# Nanobody variants against a bacterial DUF5615 domain-containing protein

Target sequence: MKLLFDQNLSRKLVIRLADVLPGSSHVQLHGLTEADDSEIWEFAKAQNFCIVTQDADFAERSRLYGAPPKVIWLRCGNAPTTTVERILRAGVEIIQQFIDSTLLDCLELY

Starting nanobody, numbered sequentially rather than by an antibody scheme: EVQLVESGGGLVQPGGSLRLSCAASRFTISTALMYWVRQAPGKGLEWVSEINRSGGTTKYPDSVKGRFTISRDNAKNTLYLQMNSLRPEDTAVYYCAALNRLRVDGRNIARYYRGQGTLVTVSS

Predicted structure:
């Protein structure tokens, strides 16, 4: 299972995190730049992606519908890309455990 | 909101000892897996220790095993790291971290918190 960054996160995260989170992708790389949350949700479900987001909308969908897809919610607000990168690097081991879990629907990173 | 506040860092000579503390507020650590992680200058984060909710199981990488001891006092809501036989390569910012698993509206979620860090400098 690989990460899919939503439209509010920089596509540069894919390259910048390739050393620790290889195979991550971004909605822009799949023609979903202008897609609504429902379209991104169904794409992630169908393609076995975990959605990474900064806002509550996908986390709320996770509470309504459950995994799949799994959701990682970055609880940092509208933080710059360098801060998002630091949070994700700091959480790589926890992210891997979450991805491998059969019980967890959503991971919140603070 | 939730805060994890590390303290006890400082400058110490090789072979010395330090004890780090992590005080949690607005968060009860007894429900969480607790961790120490560190970041040396110019390096990535390194896992240093893990302790389960009860304190009955602790884990360490080989780099610190035998020298570092993680402990928790759930009554004081505080996590500790005793660091003995310190080496220059132990120089880093040390962070307290918590992984809390809970059930919200029928869904299983995990919340991961990290503190601000405390600097440990081992100078030779």
């Amino acid at each position: 299972m690989k990460l899919l960054f939503d439209q509010n996160l920089s596509r540069k995260l894919v390259i910048r995190l390739a050393d620790v989170l290889p195979g991550s992708s971004h909605v822009q790389l799949h023609g979903l730049t202008e897609a609504d949350d429902s379209e991104i949700w169904e794409f992630a479900k169908a393609q076995n992606f975990c959605i990474v987001t900064q806002d509550a909308d996908f986390a709320e969908r996770s509470r309504l519908y459950g995994a799949p897809p799994k959701v990682i919610w970055l609880r940092c607000g509208n933080a710059p890309t360098t801060t998002v990168e630091r949070i994700l690097r700091a959480g790589v081991e926890i992210i891997q455990q979450f991805i491998d879990s059969t019980l967890l629907d959503c991971l919140e990173l603070y | 909101e939730v805060q994890l506040v590390e303290s006890g860092g400082g400058l110490v000579q090789p072979g010395g000892s330090l004890r780090l503390s992590c005080a949690a507020s607005r968060f009860t650590i007894s429900t969480a897996l607790m961790y120490w992680v560190r970041q040396a200058p110019g390096k990535g984060l390194e896992w240093v220790s893990e302790i389960n909710r009860s304190g009955g199981t602790t884990k360490y990488p080989d780099s610190v095993k035998g020298r570092f001891t993680i402990s928790r006092d759930n009554a004081k809501n505080t996590l500790y790291l005793q660091m003995n036989s310190l080496r220059p390569e132990d120089t880093a910012v040390y962070y307290c971290a918590a992984l809390n698993r809970l059930r919200v509206d029928g869904r299983n979620i995990a919340r991961y918190y990290r503190g601000q860090g405390t600097l440990v400098t081992v100078s030779s």

All structures and binding effects were predicted from modelled interfaces, not measured.

## Variant 1: Ala104 and Gln113

The binder's CDR3 loop received alanine in place of Val104 and glutamine in place of Tyr113. The old residues touched target Arg63 and Tyr110, respectively. Predicted affinity decreased sharply against the starting parent sequence. No reliable pose emerged, and neither mutation could be blamed individually.

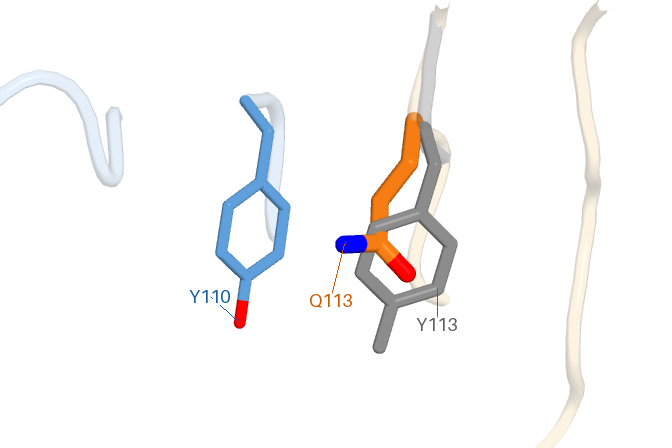
Glutamine in place of Tyr113 near target Tyr110, with the old side chain gray, the new one orange and the target blue. Each close-up shows one of several predicted models, with close polar atoms joined by dashes; the description keeps to bonds found in a majority of the models.

## Variant 2: Leu108 and Asp111

This variant had leucine in place of Asn108, which hydrogen-bonded to target Leu103's backbone, and aspartate in place of Arg111, which formed a salt bridge with target Glu108. It ranked far worse. Its placement was uncertain, but a lost hydrogen bond or repulsion from Glu108 may have contributed.

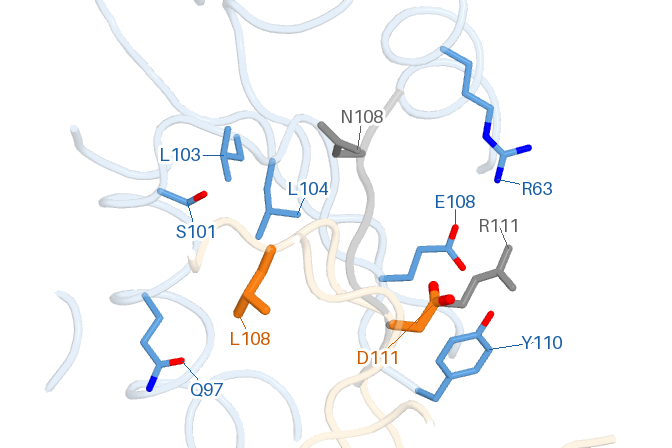
Leu108 and Asp111 overlaid on the parent pose, near target Leu103, Leu104 and Glu108.

## Variant 3: His99

Histidine went in place of Leu99, which rested against target Ile94. The variant was predicted to bind far more weakly. No dependable structure resulted, though a polar ring plausibly suited this hydrophobic contact poorly.

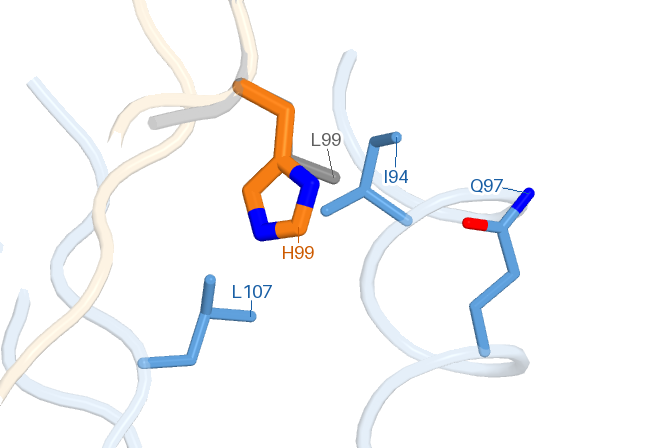
His99 overlaid on the parent pose, near target Ile94, Gln97 and Leu107.

## Variant 4: Gly108 and Phe110

The mutations were glycine in place of Asn108 and phenylalanine in place of Ala110. Both old residues touched target Leu104 and hydrogen-bonded to the target's backbone. Predicted affinity fell steeply, leaving no convincing pose. Glycine's flexibility or phenylalanine's bulk may have disturbed the backbone pairing.

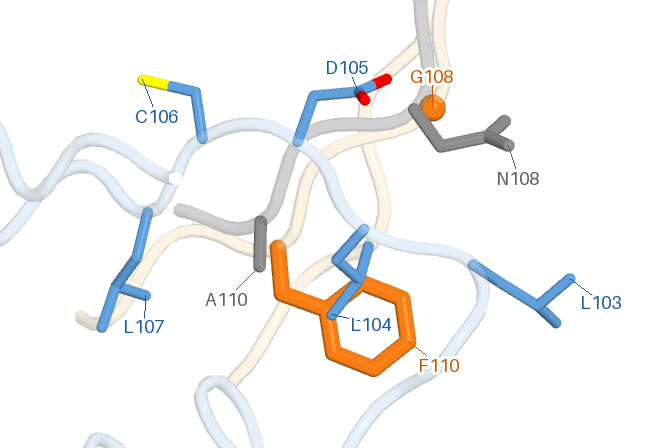
Gly108 and Phe110 overlaid on the parent pose, along target Leu103 to Leu107.

## Variant 5: Asn112 and His113

Asparagine stood in place of Tyr112, which contacted target Ile94 and Leu109, and histidine in place of Tyr113, which contacted target Tyr110. The pair ranked far worse and could not be placed reliably. Losing the ring at binder position 112 may have left hydrophobic surface uncovered.

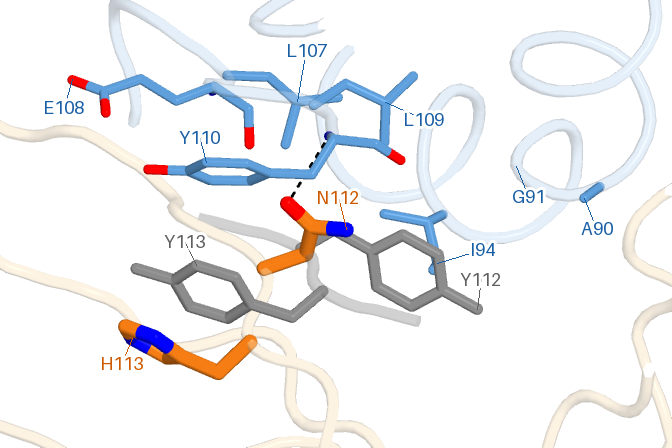
Asn112 and His113 near target Ile94, Leu109 and Tyr110.

## Variant 6: Thr107 and Phe110

Threonine in place of Arg107 accompanied phenylalanine in place of Ala110. The arginine had hydrogen-bonded to the backbone of target Arg63 and Leu64, while the alanine touched target Leu104. Much weaker binding was predicted, with no trustworthy pose. Phe110, shared with variant 4, was a plausible cause but was never tested alone.

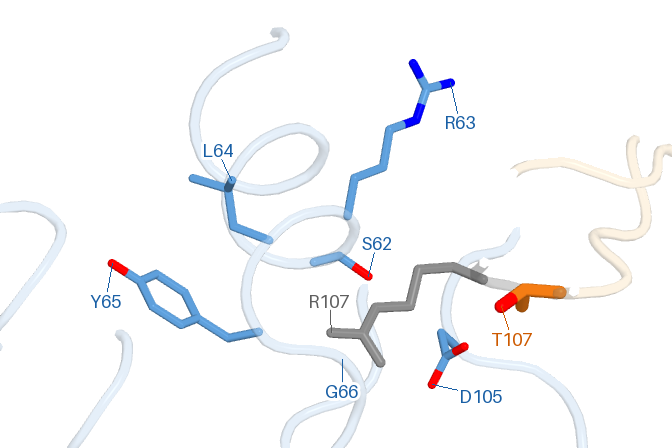
Thr107 overlaid on the parent pose, near target Arg63, Leu64 and Asp105.

## Variant 7: Val113

Valine was put in place of Tyr113, which leaned on target Tyr110. Predicted affinity was essentially unchanged, and the parent sequence stayed. Valine kept the contact, suggesting that a ring was unnecessary here. Binder Val2 also reached Tyr110, and binder Arg111 gained a hydrogen bond to it while approaching the like-charged target Arg75.

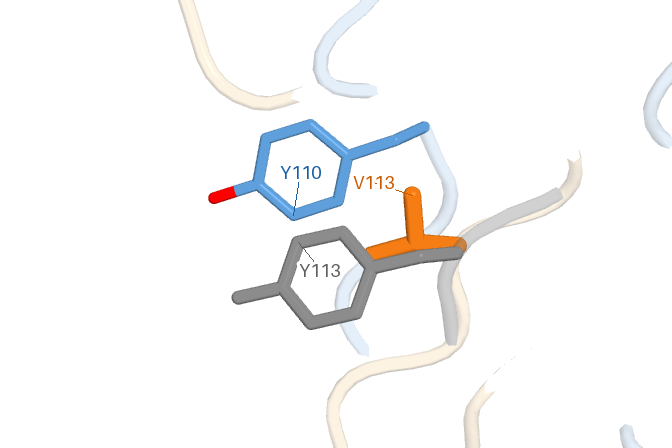
Valine in place of Tyr113, beside target Tyr110.

## Variant 8: His104

The only mutation was histidine in place of Val104, which touched target Arg63. This variant ranked worse. Its pose was too uncertain for contacts to explain why.

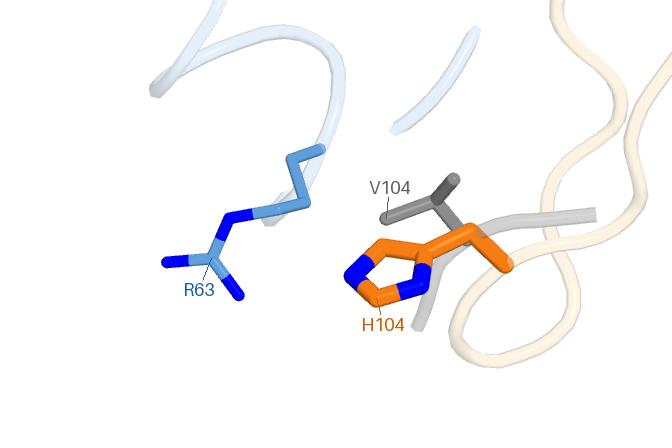
Histidine in place of Val104, beside target Arg63.

## Variant 9: Phe112

Phenylalanine went in place of Tyr112, which lay against target Ile94 and Leu109 and paired with the backbone of target Glu108 and Tyr110. Predicted affinity increased, and this became the parent sequence. Those contacts all persisted, although binder Val104 no longer touched target Arg63. The hydrophobic patch may have favored a ring without a hydroxyl, but no new contact explained the gain.

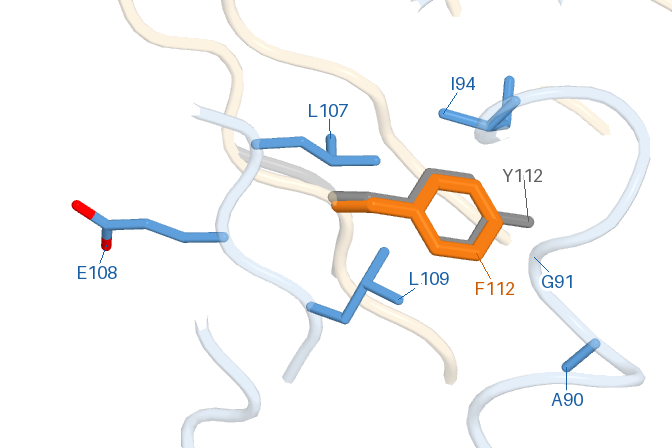
Phenylalanine in place of Tyr112, near target Ile94 and Leu109.

## Variant 10: Glu101 and Glu102

Glutamate appeared in place of both Arg101, which only grazed target Leu104, and Leu102, which had no consistent target contact. The variant was predicted to bind more tightly, and both mutations were carried forward. Glu101 settled against Leu104, while Glu102 still lacked a partner. Closer packing or the more negative charge may have helped, but the mutations were not separated.

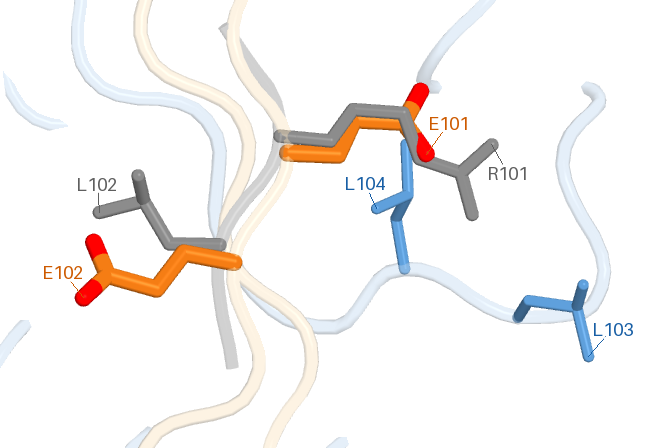
Glu101 and Glu102, shown with target Leu103 and Leu104.

## Variant 11: Met99 and Lys107

This variant carried methionine in place of Leu99, a neighbor of target Ile94, and lysine in place of Arg107, which spanned target Arg63 to Gly66. It ranked worse than the parent sequence. Methionine still touched Ile94, and binder Trp47 gained contact with target Glu93. Lysine kept the backbone hydrogen bond to target Arg63 but lost target Leu64 and Tyr65, which may account for some of the decrease.

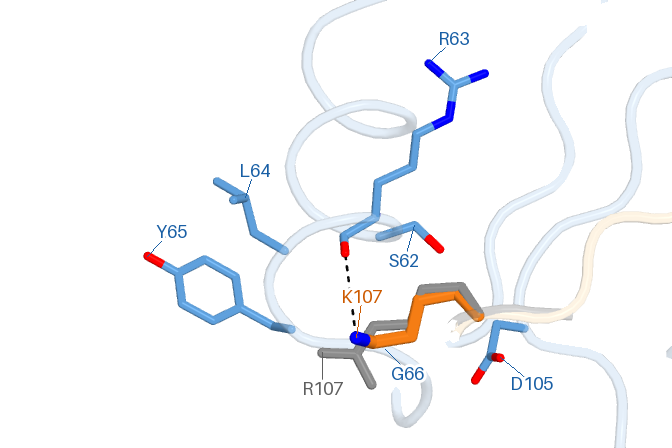
Lysine in place of Arg107, near target Arg63, Leu64 and Tyr65.

## Variant 12: Gln111 and Phe113

Glutamine in place of Arg111 came with phenylalanine in place of Tyr113. Both old residues touched target Tyr110, and the arginine formed a salt bridge with target Glu108. The ranking hardly moved, so neither mutation was kept. Phenylalanine preserved the packing, and glutamine hydrogen-bonded to both target residues, perhaps offsetting the lost salt bridge.

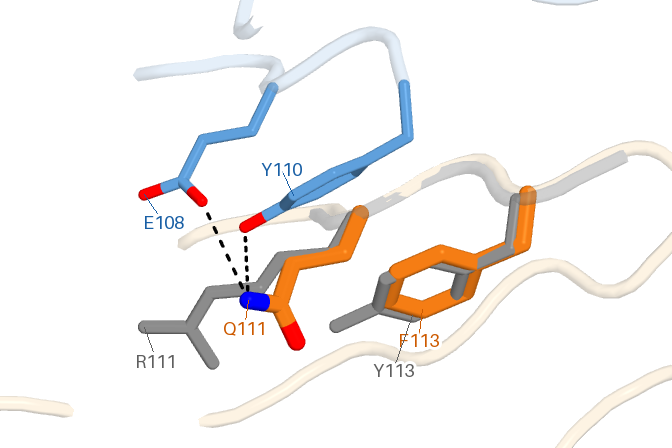
Gln111 and Phe113 near target Glu108 and Tyr110.

## Variant 13: Tyr107 and Gly110

Tyrosine went in place of Arg107, which bonded to the backbone of target Arg63 and Leu64, and glycine in place of Ala110, which touched target Leu104. A large decrease in predicted affinity followed, and the binder shifted. Tyrosine traded those bonds for one to target Ser62, while glycine kept its backbone pairing but lost Leu104. Either the rigid ring or the missing methyl group could have been responsible.

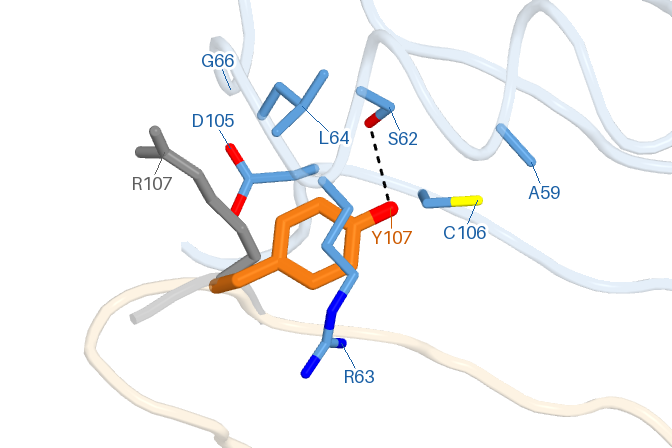
Tyrosine in place of Arg107, near target Ser62, Arg63 and Asp105.

## Variant 14: Asn107 and Tyr112

The binder received asparagine in place of Arg107, which lay along target Arg63 to Gly66 and Asp105, and tyrosine in place of Phe112, which covered target Ile94 and Leu109. The result ranked better and became the parent sequence. Asparagine hydrogen-bonded to target Asp105 and to both the side chain and backbone of target Ser62, while tyrosine retained phenylalanine's contacts. Because tyrosine had ranked below phenylalanine in variant 9, asparagine's compact polar network was the likelier source of the gain.

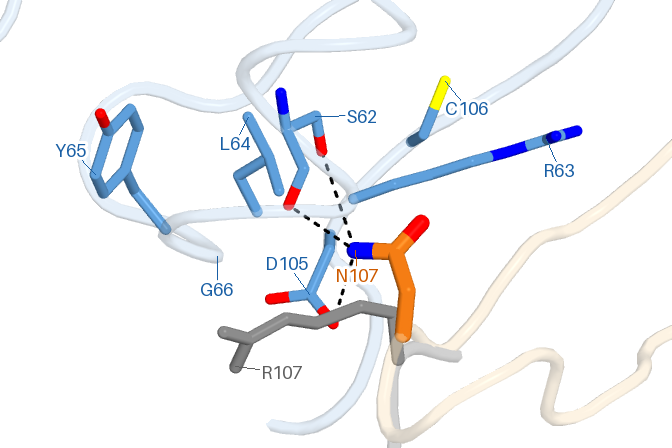
Asparagine in place of Arg107, near target Ser62, Arg63 and Asp105.

## Variant 15: Phe35 and Ile112

Phenylalanine in place of Tyr35, in CDR1, was combined with isoleucine in place of Tyr112. Both tyrosines had touched target Ile94. The variant was predicted to bind much more weakly and had no reliable pose. As in variant 5, removing the ring at binder position 112 may have hurt, though Tyr35's hydroxyl could also have mattered.

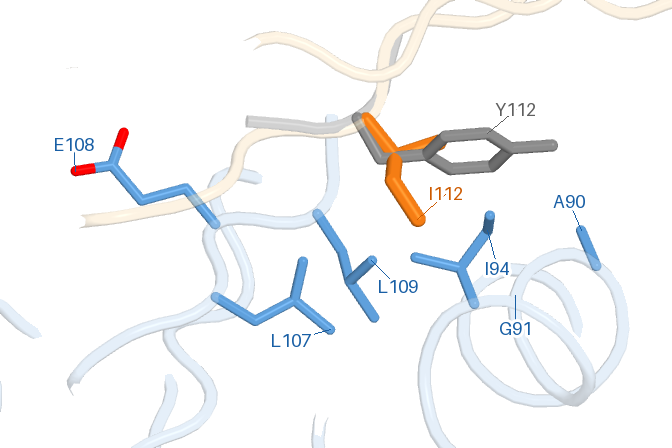
Ile112 overlaid on the parent pose, near target Ile94 and Leu109.

## Variant 16: Gln99

Glutamine was placed at the contact with target Ile94, in place of Leu99. Predicted affinity decreased greatly, and no credible complex emerged. Together with variant 3, this suggested that the site tolerated polar side chains poorly.

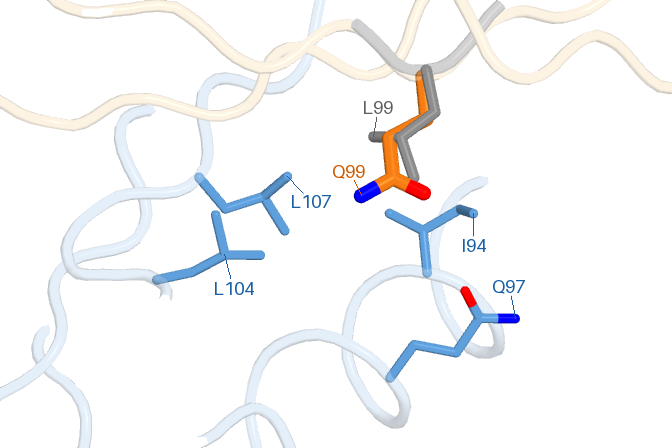
Gln99 overlaid on the parent pose, near target Ile94, Gln97 and Leu107.

## The resulting design and the target's preferences

Variant 14 was the best overall and ranked far better than the start. It carried glutamate in place of both Arg101 and Leu102, and asparagine in place of Arg107.

Final sequence: EVQLVESGGGLVQPGGSLRLSCAASRFTISTALMYWVRQAPGKGLEWVSEINRSGGTTKYPDSVKGRFTISRDNAKNTLYLQMNSLRPEDTAVYYCAALNEERVDGNNIARYYRGQGTLVTVSS

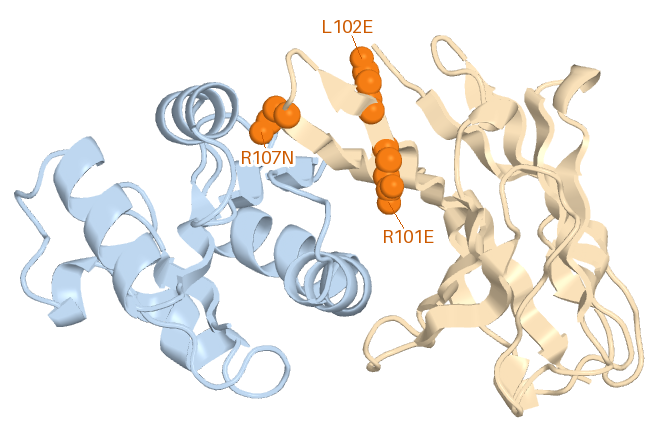
The final complex, with the target pale blue, the binder pale orange and side chains that differ from the start as orange spheres.

In this confidently modelled interface, binder Asn108, Ala110 and Tyr112 paired with the target's backbone between Asp105 and Tyr110. Binder Tyr35, Leu99 and Tyr112 gathered around Ile94 on a target helix, and framework Leu45 and Arg114 touched target Ala90.

The predictions favored preserving that arrangement, with leucine at binder position 99 and an aromatic ring at 112. On evidence from paired mutations, they also favored asparagine at 107 and 108, a small alanine at 110, and glutamates at 101 and 102. Position 113 accepted valine, and 111 accepted glutamine alongside phenylalanine at 113.

The predictions most directly disfavored polar residues at binder position 99 and histidine at 104. Nonaromatic residues at 112, phenylalanine or glycine at 110, and an acid at 111 facing target Glu108 also looked worth avoiding, although each was seen only with another mutation.